# Editing an antibody Fv against an actinomycete methyltransferase domain

The target was a methyltransferase type 11 domain-containing protein from Actinomycetes, possibly just one domain of it.

Target sequence: MSVRHRLFAAMYDTLSASVERRELSPRRARLLSPLAGTVVDVGAGTGANLRHFRHADRVILVEPDPYMRARLRARLGESPVPVEVSDADAEHLPLPDGTADAVVFTLVLCSVPDQRLALLEARRVLKPGGTLAVLEHVRGQGRAARWQDRLDGLWGRCVAPGCHLNRNTVASIGEGGFEFTEVSRLEAPAVALATPIIAGTAVKRSEP

Starting heavy chain (HC) and light chain (LC): VH: QVQLQESGAEVMKPGASVKISCKATGYNSTIYLREWVKQRPGHGLEWIGEILPIFSAAYYNEKFKGKATFTADTSSNTAYMQLSSLTSEDSAVYYCARSQAPIDYWGQGTTLTVSS VL: DIELTQSPATLSVTPGDSVSLSCRASQSVDNFLHWYQQKSHESPRLLIKYISTLESGIPSRFSGSGSGTDFTLSINSVETEDFGMYFCQQLGGGEITFGGGTKLEIK

Predicted starting complex, target first:
């Protein structure tokens, strides 16, 4: 990895922390605080969502990476609602059919092995009319897509291992049997590589 | 705050090459796209291309491939455009600009005159 | 390349008039359509981004509308400082393109 690549990764880390504070954290709060009942947080990572679950009866935090789970467990006190941690993955959620009121994906669909399978699992565990809540960076259009495609390999190797800049996640959500009830776009500043970001809710269609 | 300062006007002979500079201040310029735009009297605005300075990664409008070459010096926050094999058709004002999705800040422009 | 056609080429008005400037794209640009003002001997200035969002510091007499391929910049009650060139720009394609411009001039 070249000196230029390492400098880009370091500068991006600084910008990401700022974007999280200024843009993502307020959106997480707006997206997650209204969620009620049983909520599944897929790809909980190191717990960026914990403090934003305000009205859920309980949250199941799904994180297959043991390093991430250890850090998550150290932060569980940040949650104002009951939480539990599972070592399952996005393609095999630890719930029976039709038992979750909401499933949450925040900055995780870019890195799951198969978006289609992850979304099918979300659909399986959701109750009829259940909510899919998403906060994801996605492939843009035109110029943005061109740069995302050109730099995707560097991104996945040097900045966000396993993550892709250029997934068509909105299309995948629709194909997974969900219909957006609310969606917005954020064009974050900087080089526009990890933007646009979508934030919104979708409902499980009663029949595909 | 955000400022783009271009080099001064140039008068050149046909066949020569010229290098226009664009110094950025007031933001972290290495990770934002830098645009180059040509404006001839009566011809509106033509996008030449763009560069991502930190990687010197450039993309050119097909019309300007072989005419324009972009480089960047990240230590001085300066981007450069070289125009080669100048003709009278290259006489124009050349703008450097920043892109944060739309182009939101423009340099003052560099007037290039190519005359025999 | 996505071609942007602006009309009219010139619009002569009296201060206080309300005007509309047209920009038509050769194919859909989604919401990636922006408007710039360029006064005589000045650099372009961003007025409106994403069809209808005013850039900070731009007077509310400017507004944008449209969708898909047809877009309009409206100026409600033109002021003397508004005379100049207006360009639309698209980012929906792989390359950036500008319209040919509309000159707003005093009658």
């Amino acid at each position: 990895m070249s000196v230029r690549h390492r400098l880009f990764a370091a500068m991006y880390d600084t910008l990401s922390a700022s974007v999280e504070r200024r843009e993502l954290s307020p959106r997480r709060a707006r997206l997650l605080s209204p969620l009620a009942g049983t909520v599944v947080d897929v790809g909980a990572g190191t717990g960026a969502n914990l403090r934003h679950f305000r009205h859920a009866d309980r949250v199941i935090l799904v994180e297959p990476d043991p390093y991430m789970r250890a850090r998550l467990r150290a932060r569980l006190g940040e949650s104002p609602v009951p939480v539990e941690v599972s070592d399952a993955d996005a393609e095999h959620l630890p719930l029976p059919d039709g038992t979750a009121d909401a499933v949450v994906f925040t900055l995780v669909l870019c890195s799951v092995p198969d978006q289609r399978l992850a979304l099918l699992e979300a659909r399986r565990v959701l109750k009829p009319g259940g909510t899919l809540a998403v906060l994801e960076h996605v492939r843009g259009q035109g110029r943005a897509a061109r740069w995302q495609d050109r730099l995707d390999g560097l991104w996945g190797r040097c900045v966000a291992p396993g993550c892709h800049l250029n997934r068509n996640t909105v299309a995948s959500i629709g194909e997974g049997g969900f219909e957006f009830t609310e969606v917005s776009r954020l064009e974050a500043p900087a080089v526009a590589l990890a933007t646009p970001i979508i934030a919104g809710t979708a409902v499980k269609r009663s029949e595909p | 705050q955000v400022q783009l300062q271009e080099s001064g006007a140039e008068v050149m002979k046909p066949g020569a090459s010229v290098k226009i500079s664009c110094k950025a201040t007031g933001y972290n310029s290495t990770i934002y796209l830098r645009e180059w735009v040509k404006q001839r009297p009566g011809h509106g605005l033509e996008w030449i291309g763009e560069i991502l300075p930190i990687f010197s990664a450039a993309y050119y409008n097909e019309k300007f491939k072989g005419k324009a070459t972009f480089t960047a010096d990240t230590s001085s926050n300066t981007a450069y455009m070289q125009l080669s094999s100048l003709t009278s058709e290259d006489s124009a004002v050349y703008y450097c600009a920043r892109s944060q999705a739309p182009i939101d800040y423009w340099g003052q422009g560099t007037t290039l005159t190519v005359s025999s | 390349d996505i071609e942007l056609t602006q009309s009219p080429a010139t619009l002569s008005v009296t201060p206080g008039d309300s005007v509309s400037l047209s920009c038509r794209a050769s194919q859909s640009v989604d919401n990636f359509l922006h408007w710039y003002q360029q006064k005589s001997h000045e650099s372009p200035r961003l007025l409106i981004k994403y069809i209808s969002t005013l850039e900070s510091g731009i007077p509310s007499r400017f507004s944008g509308s449209g969708s898909g391929t047809d877009f309009t910049l409206s100026i409600n009650s033109v002021e003397t400082e508004d005379f100049g060139m207006y360009f639309c720009q698209q980012l929906g394609g792989g390359e950036i393109t500008f319209g040919g411009g509309t000159k707003l001039e005093i009658k």

The site included an N-terminal helix carrying Phe8 and Met11, a second helix carrying Arg143 and Trp147, and a strand-and-loop stretch from Arg185 to Pro196. Antibody residues are marked HC or LC, with sequential numbering along each chain, and unmarked residues are the target's. All structures and binding effects here were computed, so none is an experimental finding.

## 1. HC alanine 58 to arginine

HC Ala58, in CDR-H2, hydrogen-bonded to Arg150 through its backbone. The takeaway for this edit was that predicted binding deteriorated.

The backbone bond survived, but the longer side chain gained nothing. Extra positive charge near an arginine-rich helix may have been unwelcome. The edit was dropped.

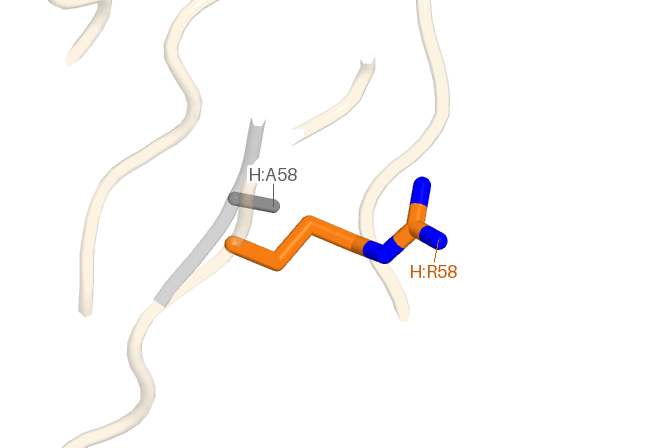
HC alanine 58 to arginine, with no target residue close enough to draw; close-ups show old side chains gray, new ones orange and target residues blue. Dashes in these pictures mark polar contacts in a single prediction; the discussion ignores those that don't recur across predictions.

## 2. HC leucine 52 to proline

HC Leu52, in CDR-H2, packed against Trp147. Putting proline here was predicted to make binding far weaker.

The mutant could not be placed reliably on the target and was discarded. Proline restricts the backbone and lacks leucine's reach, so it probably disturbed both loop shape and packing.

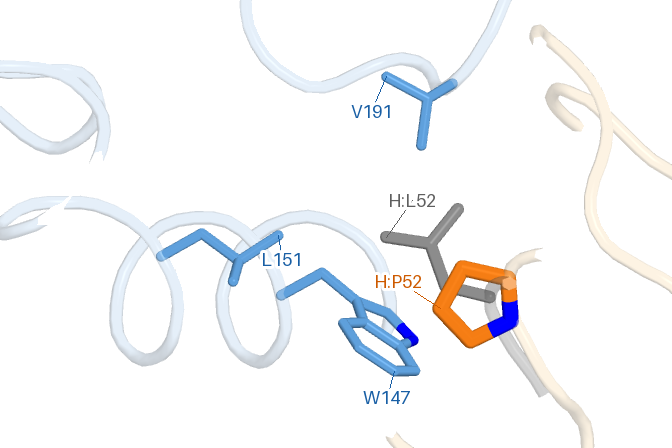
HC leucine 52 to proline, overlaid on the earlier pose with Trp147, Leu151 and Val191.

## 3. HC alanine 58 to tyrosine

HC Ala58 still offered only its backbone bond to Arg150. Tyrosine at this position disfavored modelled binding.

Again the bond remained and nothing was gained. Since a neutral ring also did worse, bulk seemed a better shared explanation than charge. Alanine stayed.

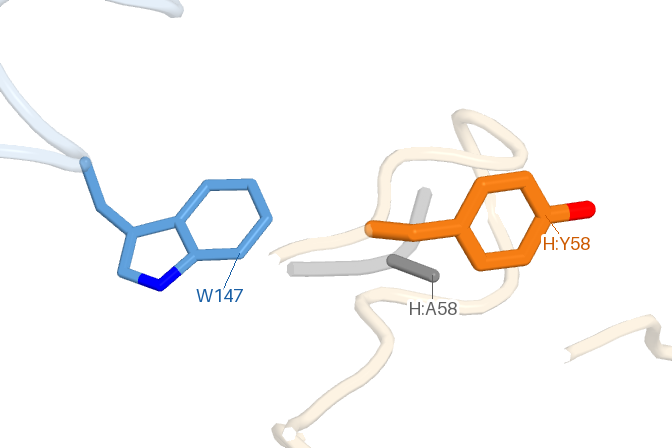
HC alanine 58 to tyrosine, shown with Trp147.

## 4. LC phenylalanine 32 to tyrosine

LC Phe32, in CDR-L1, rested against Gln141. Here the verdict was that predicted binding improved.

Tyrosine kept that packing and hydrogen-bonded to Arg185, so its hydroxyl likely made good use of a polar neighborhood. Elsewhere, the backbones of LC Leu91 and LC Gly92 bonded to Arg143 and Gln141 respectively, and HC Ile54 reached Leu7. This became the best design so far.

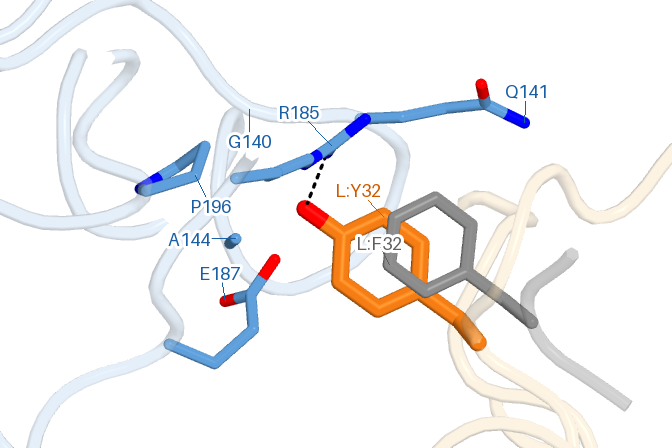
LC phenylalanine 32 to tyrosine, with Gln141, Arg185 and Glu187 nearby.

## 5. HC leucine 33 to glutamate

HC Leu33, in CDR-H1, lay against Arg143 and Trp147. Introducing glutamate was expected to weaken binding greatly.

No dependable complex emerged, and the edit was dropped. Despite the nearby arginine, a carboxylate was probably costly to bury against tryptophan, especially with HC Glu35 and HC Glu50 already pairing with Arg143.

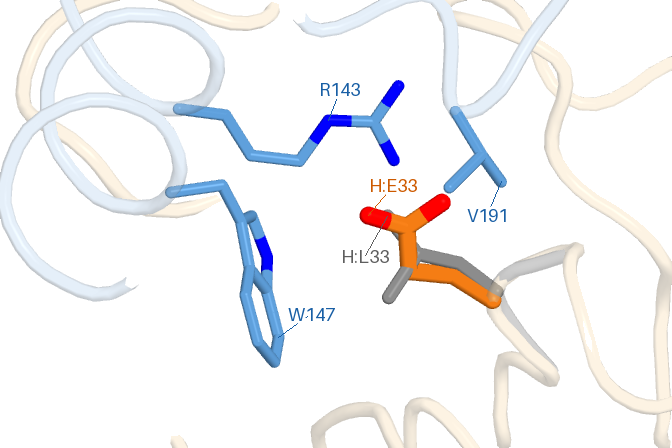
HC leucine 33 to glutamate, overlaid on the earlier pose with Arg143, Trp147 and Val191.

## 6. HC alanine 57 to leucine and HC glutamine 100 to threonine

HC Ala57, in CDR-H2, touched Trp147, while HC Gln100, in CDR-H3, packed against Pro189 and Ala190. Together, these edits favored predicted binding.

HC Leu57 stayed on Trp147, and HC Thr100 traded the old packing for a backbone hydrogen bond with Ala194. HC Ile31 and HC Leu33 both gained backbone bonds with Ala192, which the latter also packed against. The target's loop apparently fitted more snugly, though neither edit could be credited alone. Both joined the best design so far.

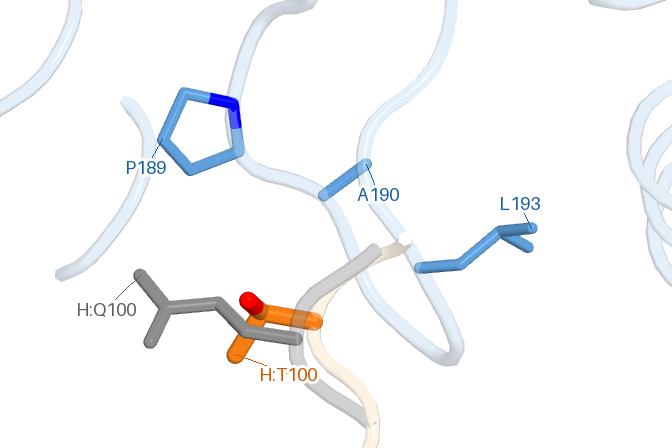
HC glutamine 100 to threonine, shown with Pro189, Ala190 and Leu193.

## 7. HC leucine 33 to tyrosine

HC Leu33 now touched Trp147, Ala192 and Leu193, with a backbone bond to Ala192. The upshot of this edit was poorer predicted binding.

Tyrosine packed against Arg143 and Trp147 but lost the loop contacts. HC Ile31 and HC Leu52 also let go of Ala192, suggesting that the ring crowded the loop away. Leucine stayed.

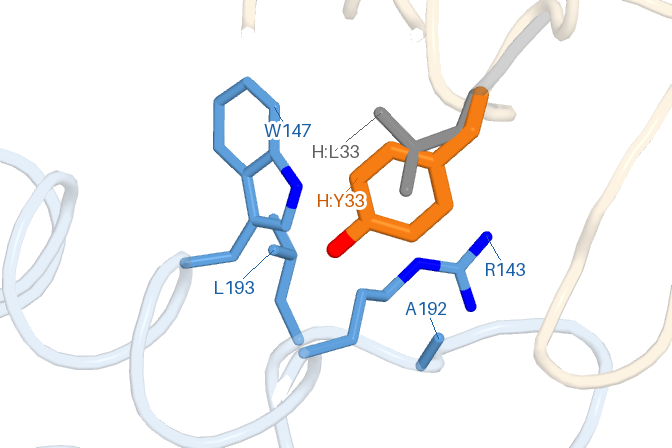
HC leucine 33 to tyrosine, among Arg143, Trp147, Ala192 and Leu193.

## 8. LC glycine 93 to alanine

LC Gly93, in CDR-L3, shared a backbone hydrogen bond with Arg143. Adding a methyl group made little difference to expected binding.

Alanine only grazed Gly142, and the Arg143 bond disappeared along with LC backbone bonds to Gln141 and Arg146. New packing on Arg4 and Glu187 may have compensated, but the contacts did not clearly explain the tie. Glycine stayed.

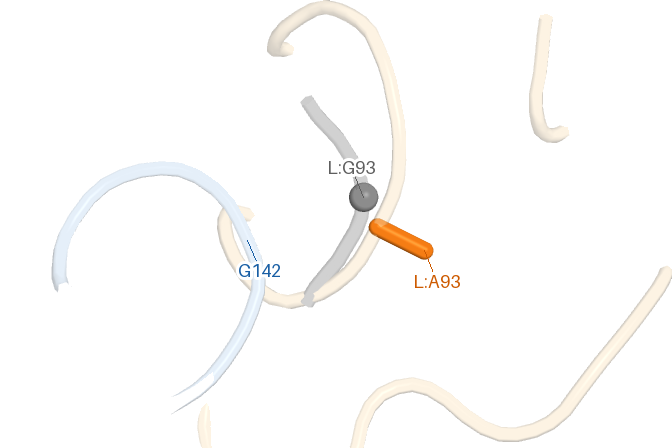
LC glycine 93 to alanine, beside Gly142.

## 9. HC glutamate 50 to tyrosine

HC Glu50, in CDR-H2, formed salt bridges with Arg143 and Arg146, hydrogen-bonded to Trp147, and packed against Arg143 and Trp147. Tyrosine here strongly disfavored modelled binding.

The mutant found no convincing binding arrangement and was discarded. A bulky neutral ring presumably could not replace a carboxylate that served three target side chains.

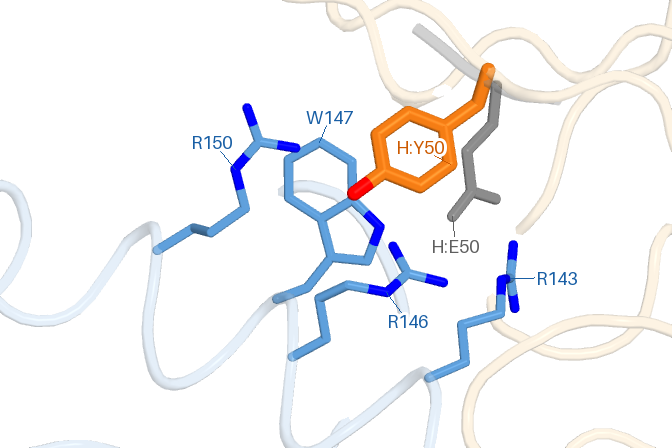
HC glutamate 50 to tyrosine, overlaid on the earlier pose with Arg143, Arg146, Trp147 and Arg150.

## 10. HC leucine 33 to isoleucine

HC Leu33 still bridged Trp147 and the loop at Ala192 and Leu193. The takeaway was that predicted binding held steady.

Isoleucine kept the packing on Trp147 and Ala192, but lost Leu193 and the backbone bond. Alongside the glutamate and tyrosine mutants, this suggested that a medium-sized aliphatic side chain mattered more than its exact branching. Leucine was retained.

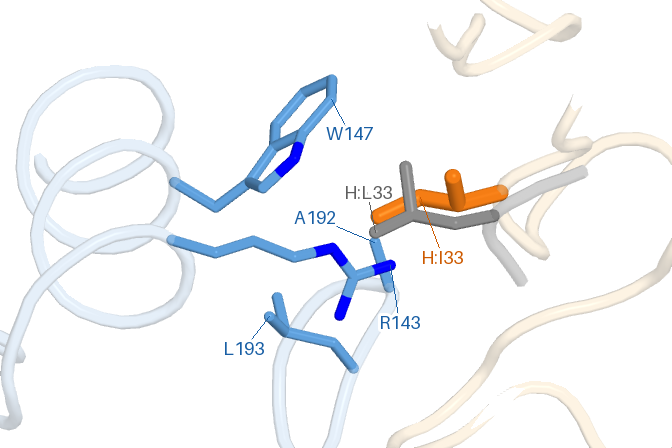
HC leucine 33 to isoleucine, among Arg143, Trp147, Ala192 and Leu193.

## 11. HC leucine 57 to tryptophan

HC Leu57 packed against Trp147. Installing tryptophan was predicted to make binding much weaker.

The mutant's placement was too uncertain to read contacts from. A spot that had accommodated alanine and leucine probably lacked room for an indole, so leucine stayed.

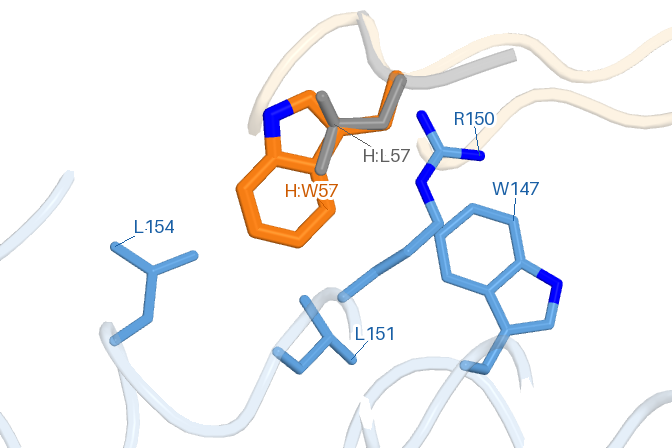
HC leucine 57 to tryptophan, overlaid on the earlier pose with Trp147, Arg150, Leu151 and Leu154.

## 12. HC tyrosine 59 to phenylalanine

HC Tyr59, in CDR-H2, lay against Arg146. Phenylalanine here had an essentially neutral influence on computed binding.

The ring kept that contact, and HC Leu57 additionally touched Arg150. The hydroxyl therefore seemed dispensable, but removing it brought no advantage and the edit was not kept.

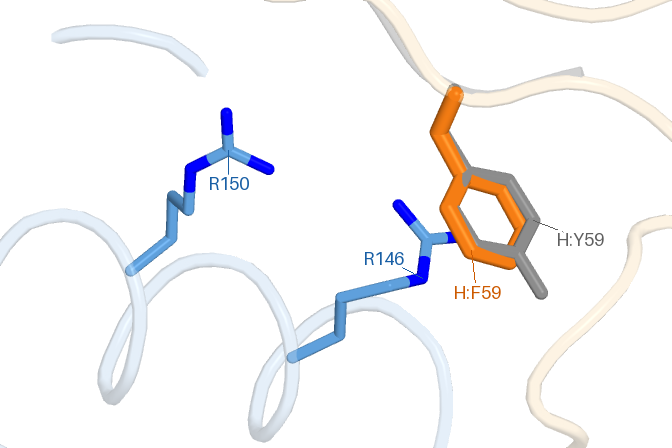
HC tyrosine 59 to phenylalanine, beside Arg146 and Arg150.

## 13. HC isoleucine 31 to methionine

HC Ile31, in CDR-H1, packed against Met11 and Val191 and made a backbone bond with Ala192. The bottom line was little change in predicted binding.

Methionine preserved all of this and reached Leu7 too. The cost of ordering a more flexible side chain may have cancelled that gain. Isoleucine stayed.

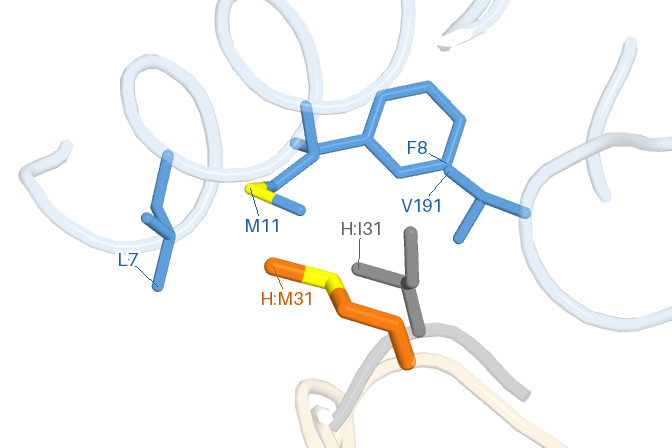
HC isoleucine 31 to methionine, with Leu7, Phe8, Met11 and Val191.

## 14. LC asparagine 31 to tyrosine

LC Asn31, in CDR-L1, only brushed Arg185 and Glu187. Adding tyrosine left expected binding about the same.

The new side chain packed against and hydrogen-bonded to both residues. However, LC Tyr32 lost its bond to Arg185, and HC Leu33 lost its backbone bond with Ala192. The mutant seemed to have merely traded interactions and was not carried forward.

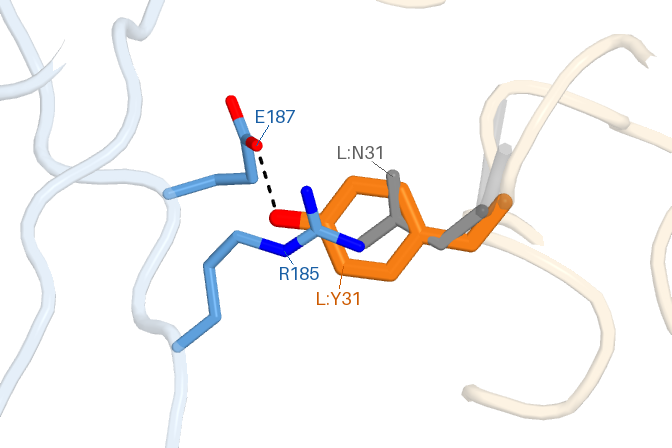
LC asparagine 31 to tyrosine, beside Arg185 and Glu187.

## 15. HC isoleucine 31 to valine

HC Ile31 still sat against Met11 and Val191, with its backbone bonded to Ala192. Valine at this position favored modelled binding.

It kept those contacts and added Phe8, while HC Ile54 exchanged a backbone bond to Arg4 for packing against it. Since the longer methionine had not helped, a compact side chain may have let the helix settle closer. This became the best design so far.

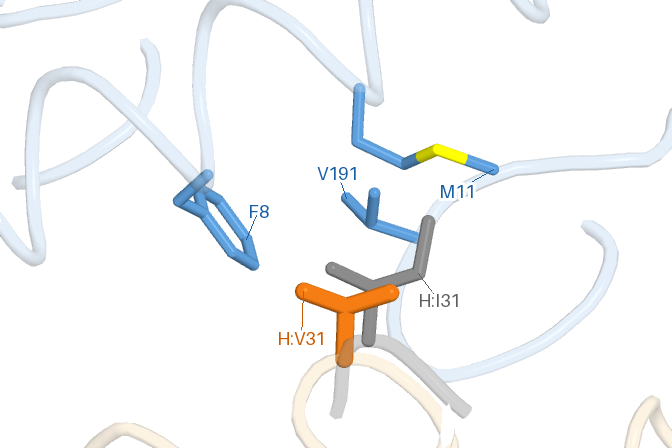
HC isoleucine 31 to valine, with Phe8, Met11 and Val191.

## 16. HC alanine 101 to tryptophan and LC valine 29 to histidine

HC Ala101, in CDR-H3, bonded to Arg143 through its backbone, while LC Val29, in CDR-L1, had only marginal contact with Gln141. The takeaway for the pair was that predicted binding deteriorated sharply.

HC Trp101 kept the Arg143 bond, packed against Ala144, Trp147, Ala192 and Leu193, and hydrogen-bonded to Ala192 and Thr195. LC His29 remained peripheral. Meanwhile, HC Val31 and HC Leu33 lost their backbone bonds with Ala192. The indole may have displaced that loop, or histidine may have strained CDR-L1; the two effects could not be separated. Both edits were dropped.

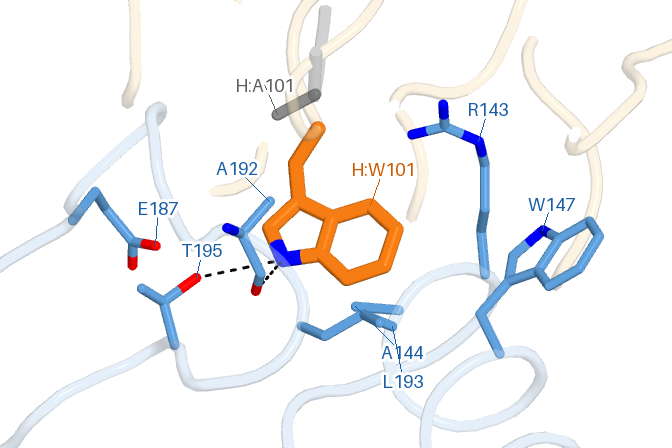
HC alanine 101 to tryptophan, with Arg143, Ala144, Trp147, Ala192, Leu193 and Thr195.

## What the predictions favored

The best design overall was mutant 15, combining LC Tyr32, HC Leu57, HC Thr100 and HC Val31. Its interface was modelled confidently, and its predicted binding was far better than the starting design's.

Final sequences: VH: QVQLQESGAEVMKPGASVKISCKATGYNSTVYLREWVKQRPGHGLEWIGEILPIFSLAYYNEKFKGKATFTADTSSNTAYMQLSSLTSEDSAVYYCARSTAPIDYWGQGTTLTVSS VL: DIELTQSPATLSVTPGDSVSLSCRASQSVDNYLHWYQQKSHESPRLLIKYISTLESGIPSRFSGSGSGTDFTLSINSVETEDFGMYFCQQLGGGEITFGGGTKLEIK

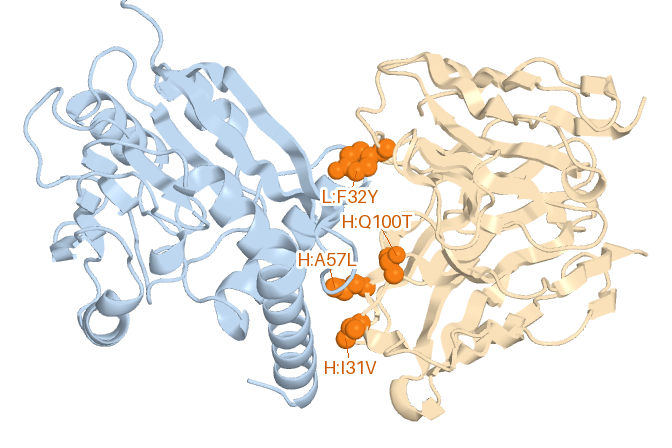
The whole final complex, with the target pale blue, the binder pale orange and the changed side chains as orange spheres.

The predictions favored acidic partners for the target's arginines: HC Glu50 engaged Arg143 and Arg146, supported by the untested HC Glu35 at Arg143. Around Trp147 they favored medium-sized aliphatic side chains, namely leucine or isoleucine at HC 33 and leucine at HC 52 and HC 57. The N-terminal helix suited a compact valine at HC 31, alongside the untested HC Ile54 and HC Phe55. Tyrosine at LC 32 served both Gln141 and Arg185, while either tyrosine or phenylalanine at HC 59 suited Arg146.

Backbone bonds to the Ala192 loop, including one from HC Thr100 to Ala194, accompanied the better designs. The predictions argued against a charge or large ring at HC 33, tyrosine at HC 50, proline at HC 52, tryptophan at HC 57, bulk at HC 58, and the pairing of HC Trp101 with LC His29. Extra contacts brought no predicted benefit in the mutants that also gave up bonds to Ala192.